# Changing a minibinder against endoribonuclease YbeY

A histidine, set in a cluster of other histidines, marks the spot where the target holds the tail of a 69-residue minibinder. That target is endoribonuclease YbeY from Gammaproteobacteria.

Target sequence: MLNLCLINNSKGFYTPQNKTFKSWLNFLKSNENFEINIVLENKDKMREYNHKYRNKKKFTDVLSFPYDGHQPKGILILGDIIMCPEAIYDKANKYSFSIKNCWAHMTIHSTLHLLGYKHDEERDRFLMEKKEIELLGQLGVQNPYLYNVS

Starting binder: MFEHVDEAEARRLLAEHGGDPQPTMEALVESVYREAGPLPEEEARKAALRIKMALIELGMEAGQVEPRV

A model of the two together, with the target as the first chain:
Amino acid sequence: MLNLCLINNSKGFYTPQNKTFKSWLNFLKSNENFEINIVLENKDKMREYNHKYRNKKKFTDVLSFPYDGHQPKGILILGDIIMCPEAIYDKANKYSFSIKNCWAHMTIHSTLHLLGYKHDEERDRFLMEKKEIELLGQLGVQNPYLYNVS
Amino acid sequence: MFEHVDEAEARRLLAEHGGDPQPTMEALVESVYREAGPLPEEEARKAALRIKMALIELGMEAGQVEPRV
């Protein structure tokens, strides 16, 4: 079961509901009790977090904080995700993705980081992107990397 | 109230717990439950998350793991 806590501190842009996030993360359905926290913030707050924790002066669309502390019995705490609805809206427009498909991709991407996936090296990036494509395909969302040139 | 954590109190609790953010967060959450009384599970989870986010803003998040993008 996935226990998802959602706090929306953002304004002005589409934001998914808790049940929508859970539907995109249905691949976590298992005997485990997963916990994920999602916080939605505007660009100013994202810039502040990105500067503070990654020493970057610009904002990002998402920040994933994997949990590496003590796990309670019977619960698997994955961590926290901070997402920026305006940045996701801008990304969707830039690449001509549907807003909801872009959200689904960013939600899966961020959650895979909480599960230990990386993209620092080419091999790691290939494995993470392959997993993203697989999970998005189960949702009927087309491969987001067909037009992505990073 | 839950949107603001007293920075001075958070820093004092952090020092009291040897610089460990996890017991600091737990102490702050416990004080919320003590003052507010029993909360529905969802409201309790949100209160705890708001305290965690406030500690993140103060640079007091547990662990040394850099966040991923």
């Amino acid at each position: 079961m996935l226990n998802l806590c959602l706090i929306n501190n953002s304004k002005g842009f589409y934001t998914p509901q808790n049940k929508t996030f859970k539907s995109w993360l249905n691949f976590l359905k298992s005997n485990e009790n997963f916990e994920i926290n999602i916080v939605l913030e505007n660009k100013d707050k994202m810039r502040e977090y990105n500067h503070k924790y990654r020493n970057k002066k610009k904002f990002t669309d998402v920040l994933s904080f994997p949990y590496d502390g003590h796990q309670p019995k019977g619960i698997l705490i994955l961590g926290d995700i901070i997402m920026c609805p305006e940045a996701i809206y801008d990304k969707a427009n830039k690449y001509s993705f549907s807003i909801k498909n872009c959200w689904a991709h960013m939600t899966i991407h961020s959650t895979l980081h909480l599960l230990g996936y990386k993209h620092d090296e080419e091999r790691d990036r290939f494995l993470m992107e392959k997993k993203e494509i697989e999970l998005l395909g189960q949702l009927g969302v087309q491969n987001p990397y067909l037009y992505n040139v990073s | 109230m839950f949107e603001h954590v007293d920075e001075a109190e958070a820093r004092r609790l952090l020092a009291e717990h040897g610089g460990d953010p996890q017991p600091t967060m737990e102490a702050l959450v416990e004080s919320v439950y003590r003052e507010a009384g029993p909360l529905p599970e969802e409201e309790a989870r949100k209160a705890a998350l708001r305290i965690k986010m406030a500690l993140i803003e103060l640079g007091m998040e547990a662990g040394q793991v850099e966040p991923r993008v």

All structures and binding changes here are computed predictions, not laboratory observations. Each mutant is made from and compared with the reference, meaning the best design so far. Changes are always in the binder.

## 1. Glu61Leu

Binder Glu61, in helix 3, only grazes target Tyr53. With leucine here, would the complex be more or less stable?

Result: About equally stable, by prediction, so the reference stays. Leu61 rests against target Tyr53 and hydrogen-bonds to it through the backbone. The glutamate's charge appears dispensable in this design.

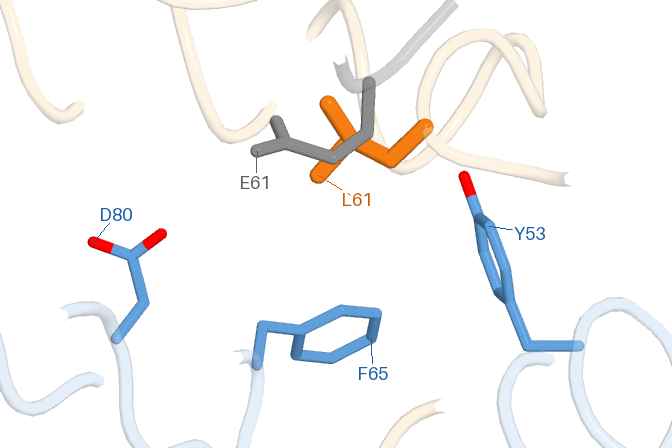
Glu61Leu, with the old side chain gray, the new one orange, and target Tyr53, Phe65 and Asp80 blue. Only one of the repeated predictions is pictured each time, with dashes for its possible hydrogen bonds; the description keeps to bonds found in a majority of the models.

## 2. Glu66Arg

Binder Glu66, in the tail loop, forms a salt bridge with target Arg54. Does reversing its charge raise, lower or preserve binding?

Result: It raises predicted binding greatly, and this mutant becomes the reference. Arg66 loses the bridge and just brushes target Phe65, while binder Gln22 and Ile56 gain contact with target Ile77 and Asp80, respectively. Releasing the bridge may let the binder settle better elsewhere.

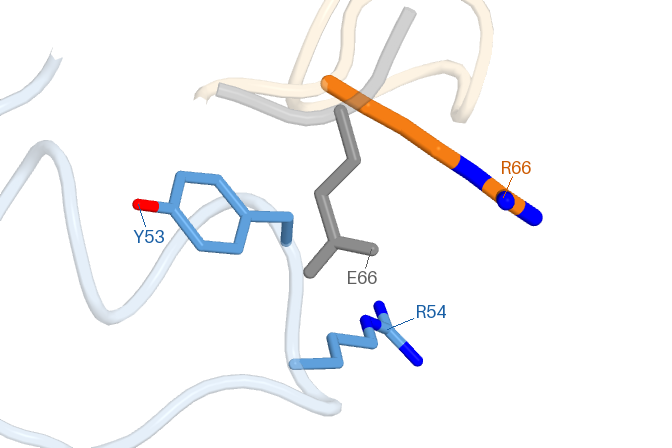
Glu66Arg beside target Tyr53 and Arg54.

## 3. Ala8Asp

Binder Ala8, in helix 1, has no lasting contact with the target. Does binding drop with aspartate here?

Result: Yes, predicted binding drops, and the change is set aside. Asp8 makes no lasting contact either, so the interface does not explain the loss.

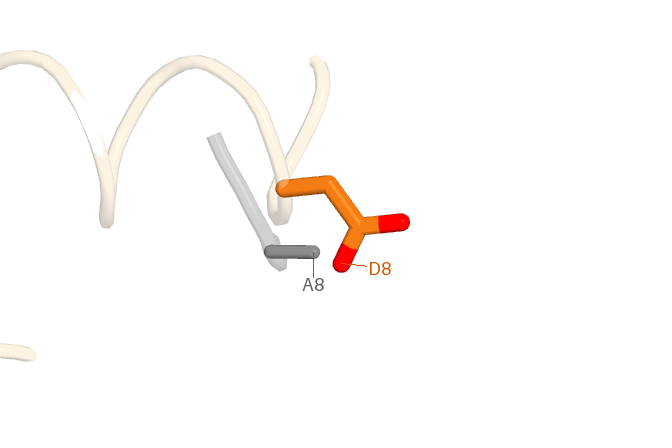
Ala8Asp, with no target residue near enough to draw.

## 4. Leu55Phe

Binder Leu55 lies in helix 3 without engaging the target. Is the phenylalanine mutant worth synthesizing for tighter binding?

Result: No, it is predicted to bind far worse. Phe55 also stays off the target. Binder Arg45 gains a hydrogen bond to target Asn37, but binder Glu57 loses its own to target Tyr49, and binder Gln22 leaves target Ile77. The larger ring may disturb the binder's own packing.

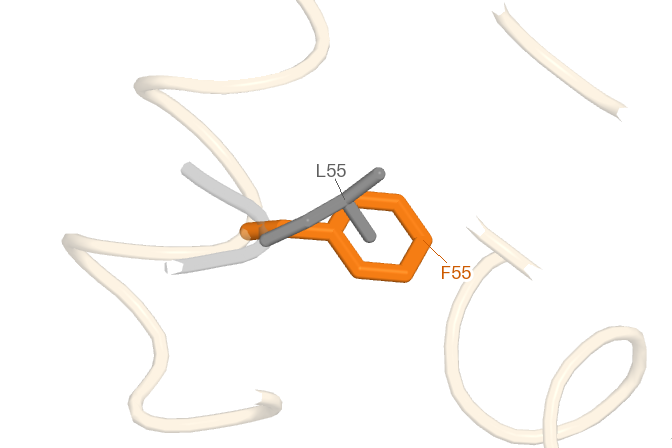
Leu55Phe, with no target residue in drawing range.

## 5. Arg45Gln + Met60Ile + Glu61Arg

In helix 3, binder Arg45 touches target Cys5, and binder Met60 nestles among target Tyr49, Lys52, Tyr53 and Phe65. Binder Glu61 grazes target Lys52. Does this mutant gain or lose affinity?

Result: It loses a great deal of predicted affinity. The binder shifts, leaving Gln45 and Ile60 with only faint contacts, although Arg61 reaches target Phe65 and forms a salt bridge with target Asp80. Branched isoleucine may fit the aromatic patch less well than flexible methionine, but no single change can be blamed.

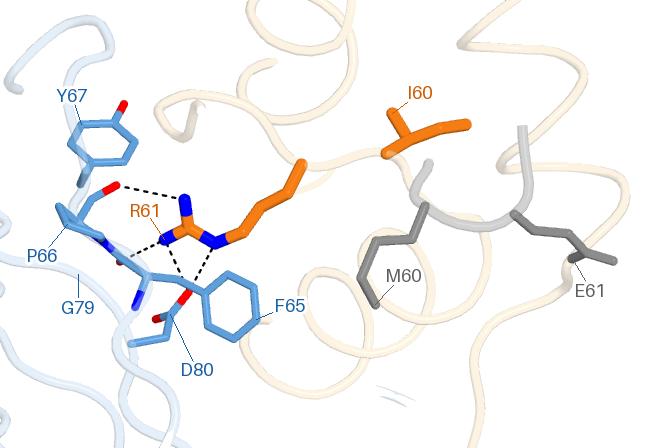
Met60Ile and Glu61Arg near target Phe65, Tyr67 and Asp80, with the old binder overlaid on the new pose.

## 6. Leu49Tyr + Arg50Asn + Glu61Asp

Binder Leu49, in helix 3, covers target strand residues Cys5, Ile7, Asn37 and Val39. Binder Arg50 leans on target Ile7, and binder Glu61 skims target Lys52. Would these changes make the complex more or less stable?

Result: Far less stable in the prediction. The mutant cannot be placed reliably, so its contacts are unknown. Tyrosine may be too bulky for leucine's seat, though either other change could be responsible.

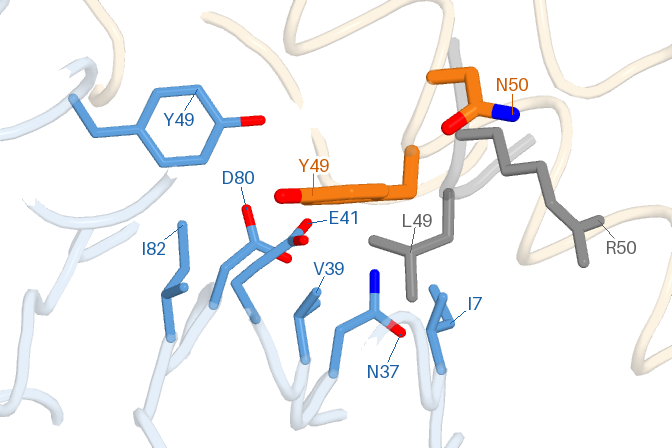
Leu49Tyr and Arg50Asn near target Ile7, Asn37 and Val39.

## 7. Lys52Glu + Met60Lys + Glu61Val

Binder Lys52, in helix 3, forms a salt bridge with target Asp80. Binder Met60 occupies the aromatic patch, and neighboring Glu61 hardly reaches the target. Do these changes raise, lower or preserve binding?

Result: They lower predicted binding sharply, and no dependable arrangement emerges. Plausibly, Glu52 repels target Asp80 and Lys60 brings charge to a place suited to a nonpolar group, but neither effect is isolated.

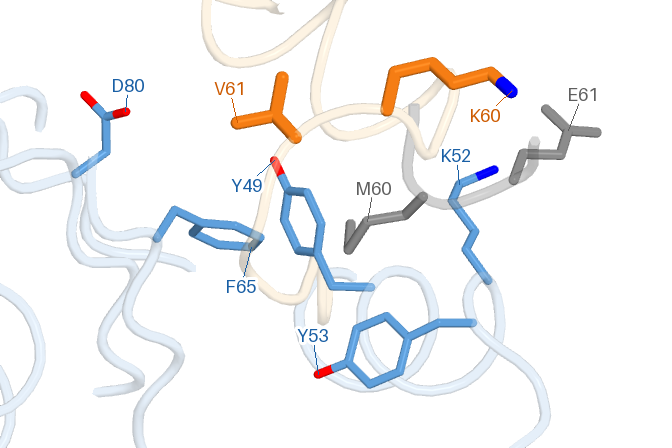
Met60Lys and Glu61Val overlaid on the earlier pose, near target Tyr49, Lys52, Tyr53 and Phe65.

## 8. Arg45Ala + Arg50Glu + Glu61Pro

Binder Arg45 and Arg50 rest on target Cys5 and Ile7, respectively, while binder Glu61 brushes target Lys52. Does binding drop when all three are replaced?

Result: Yes, computed binding falls steeply. The binder sits differently, with Ala45 against target Ile7 and both Glu50 and Pro61 disengaged. Lost arginine packing and proline's tendency to break helices could both contribute.

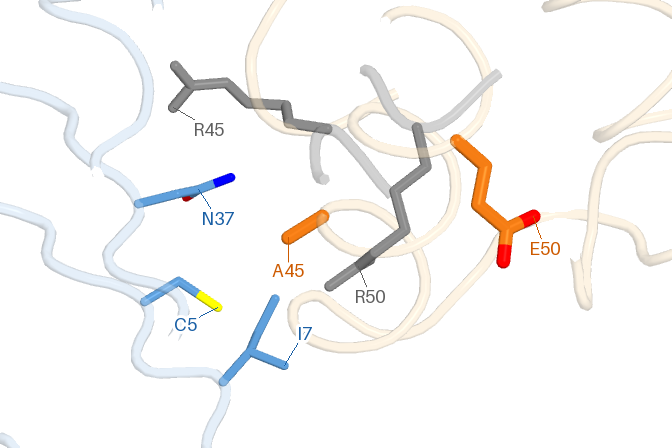
Arg45Ala and Arg50Glu near target Cys5, Ile7 and Asn37, with the old binder overlaid on the new pose.

## 9. Glu61Asp

Binder Glu61 makes only glancing contact with target Lys52, and aspartate keeps its charge on a shorter side chain. Is this mutant worth making for tighter binding?

Result: No, it is expected to bind far worse. Asp61 grazes target Tyr53 and the binder shifts. Its Ile56 and Glu57 gain contacts, but its Gln22 leaves target Tyr67 and Ile77, and its Leu49 leaves target Cys5. Since leucine is tolerated at position 61, aspartate's weaker preference for helices is a possible cause. This change might also account for mutant 6.

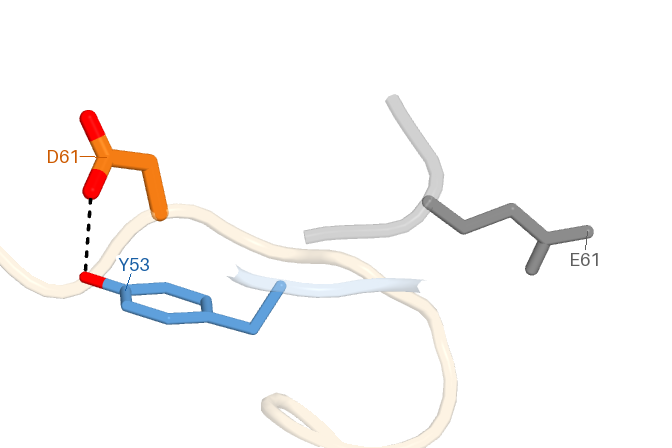
Glu61Asp beside target Tyr53, with the old binder overlaid on the new pose.

## 10. Gln22Leu + Leu49His + Met60Phe

Binder Gln22, in a loop, touches target Tyr67 and Ile77. Binder Leu49 and Met60 cover the target's strands and aromatic patch, respectively. Is affinity gained or lost?

Result: Much predicted affinity is lost, and the binder's placement becomes uncertain. Polar histidine may suit the strands poorly, and rigid phenylalanine may crowd the patch, but there are no reliable contacts to check.

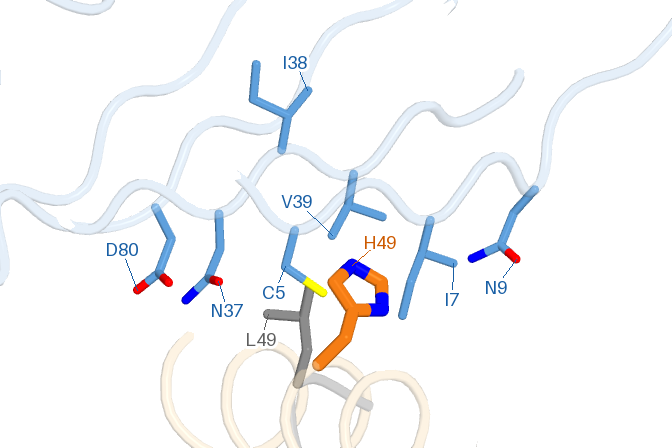
Leu49His overlaid on the earlier pose, near target Cys5, Ile7, Asn37 and Val39.

## 11. Arg50Ile + Glu57Asp + Val69Tyr

Binder Arg50 lies against target Ile7. Binder Glu57, in helix 3, pairs with target Lys45 and hydrogen-bonds to target Tyr49. The binder's terminal Val69 touches target Thr60, and its backbone hydrogen-bonds to target His109. Would the mutant complex be more or less stable?

Result: Less stable, as modelled. Ile50 scarcely reaches target Ile7. Asp57 pairs with target Lys52 instead and loses the hydrogen bond. Tyr69 lies against target Tyr53 and Leu63, its backbone bond moving to target His113. Aspartate's shorter reach is one possible cost among several.

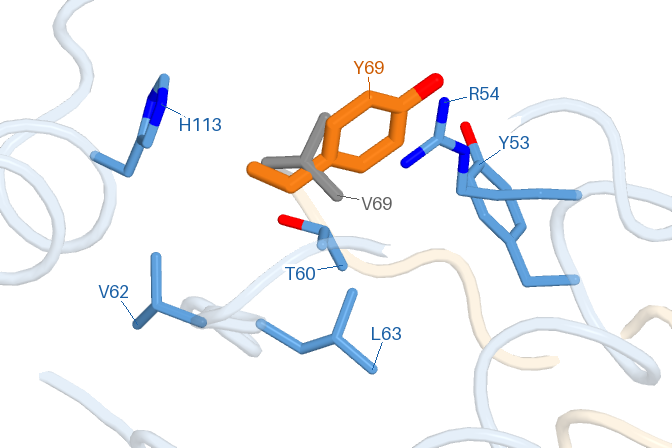
Val69Tyr among target Tyr53, Thr60, Leu63 and His113.

## 12. Ala8Asp + Leu13Arg + Tyr33Arg

Binder Ala8 and Leu13, in helix 1, and Tyr33, in helix 2, make no persistent target contact. Does giving them charges raise, lower or preserve binding?

Result: It raises predicted binding, and all three changes enter the new reference. None engages the target. However, binder Thr24 now meets target Ile77 and binder Met25 meets target Glu35 and Asn37, while binder Gln22 and Ile56 give up contacts. The benefit seems indirect. Because Ala8Asp alone is unfavorable, one or both arginines probably offset or alter its effect.

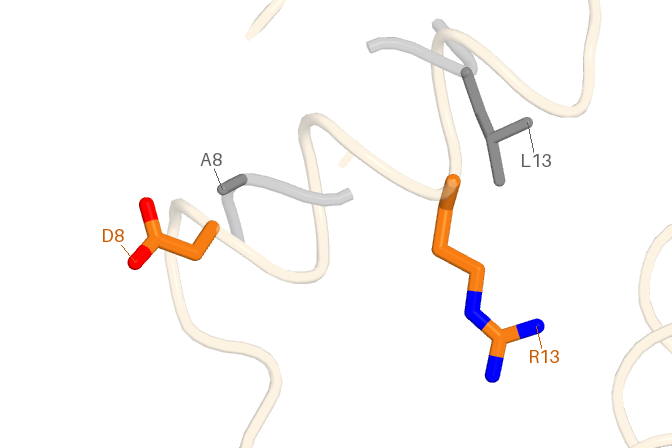
Ala8Asp and Leu13Arg, with the old binder overlaid on the new pose and no target residue close enough to draw.

## 13. Asp20Asn

Binder Asp20 sits in a loop with no regular target partner. Does binding drop without its charge?

Result: No, predicted binding holds about steady, and the reference stays. Asn20 is likewise unengaged, suggesting that this charge matters little.

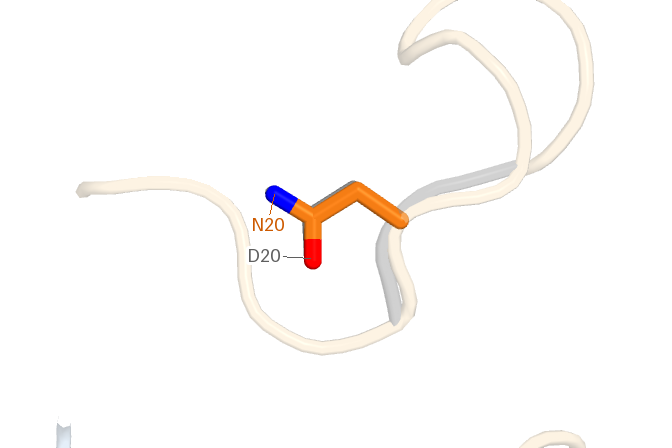
Asp20Asn, with no target residue near enough to show.

## 14. Leu49Lys + Met53Phe + Pro67Ala

Binder Leu49 covers the target's strands, and binder Met53, a helical turn away, touches target Val39 and Ile82. Tail residue Pro67 rests on target Tyr53, Leu63 and Phe65. Is this mutant worth synthesizing?

Result: No, its predicted binding is worse. Lys49 forms a salt bridge with target Glu35 but leaves target Ile7 and Val39. Phe53 spreads across more of the strands, while Ala67 loses target Tyr53. Binder Thr24 and Met25 also lose contacts. The lost nonpolar packing may outweigh the additions.

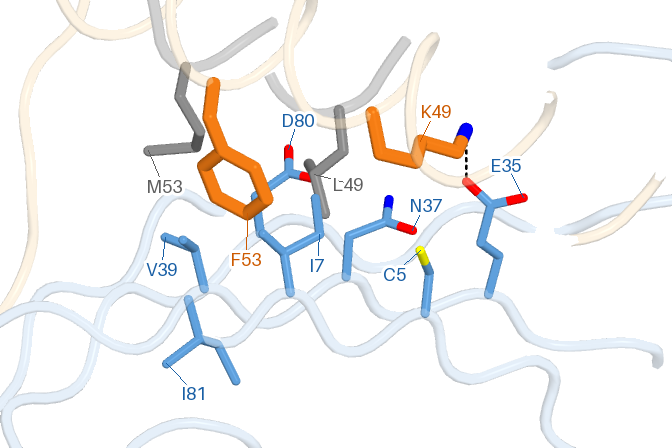
Met53Phe and Leu49Lys near target Ile7, Glu35, Asn37 and Val39.

## 15. Glu26Ala

Binder Glu26, in helix 2, just skims target Pro72. Does trimming it to alanine gain or lose affinity?

Result: Neither; predicted affinity is roughly conserved, and the change is not kept. Ala26 has no lasting target contact. Binder Thr24 gains target Tyr67, while binder Glu61 loses a salt bridge to target Lys52. Glu26 appears to contribute little.

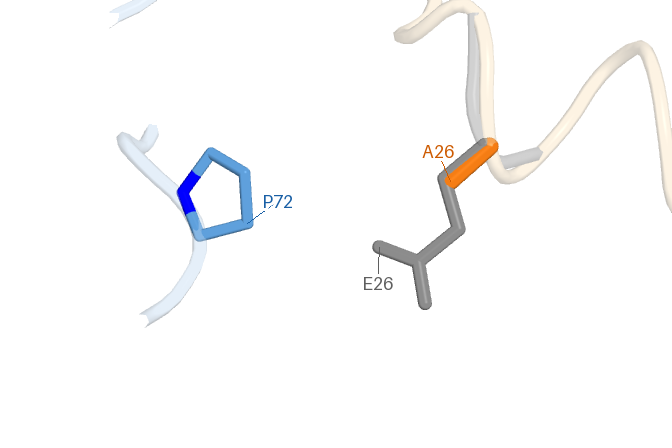
Glu26Ala beside target Pro72.

## 16. Ser31Tyr

Binder Ser31, in helix 2, has no sustained target contact. Would tyrosine make the complex more or less stable?

Result: Less stable, by prediction. Tyr31 stays off the target, while binder Gln22 and Ile56 regain target Tyr67 and Asp80, respectively. These contacts leave the loss unexplained.

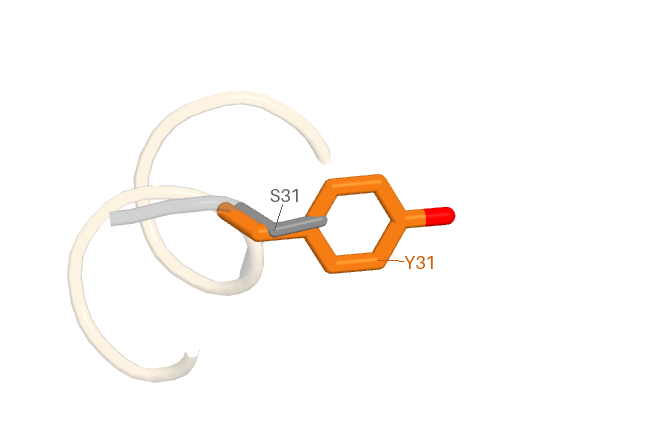
Ser31Tyr, with no target residue within drawing distance.

## Which design comes out best?

Mutant 12 does, carrying Ala8Asp + Leu13Arg + Tyr33Arg + Glu66Arg. It is predicted to bind far better than the starting binder, with a confidently modelled interface.

Final binder: MFEHVDEDEARRRLAEHGGDPQPTMEALVESVRREAGPLPEEEARKAALRIKMALIELGMEAGQVRPRV

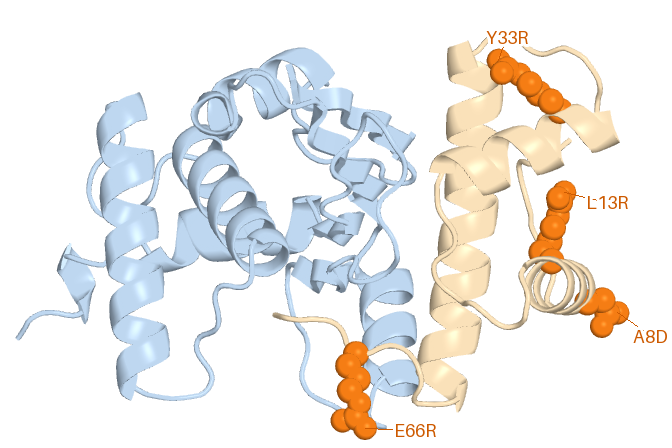
The whole final complex, with the target pale blue, the binder pale orange and side chains that differ from the start as orange spheres.

## What does this target want from a binder?

The predictions favor a nonpolar face on binder helix 3. Its Leu49 and Met53 cover the target's strands around Ile7, Val39 and Ile82, while its Ile56 and Met60 meet the patch formed by target Tyr49, Tyr53 and Phe65. Long, complementary charged side chains border this face: binder Lys52 pairs with target Asp80, and binder Glu57 with target Lys45 and Lys52. None of these binder positions is tested alone, so their individual needs are inferred.

In the favored tail, Pro67 supplies nonpolar packing, Arg68 pairs with target Asp120, and the backbones of Arg68 and Val69 hydrogen-bond to target Ser64 and His109, respectively. Arginine is much preferred to glutamate at binder position 66, and helix-friendly glutamate or leucine suits position 61.

The predictions argue against aspartate at binder position 61, phenylalanine at 55, tyrosine at 31, and replacing several helix 3 contact residues at once. They also show that an added salt bridge need not help, and that residues away from the interface can move the outcome in either direction.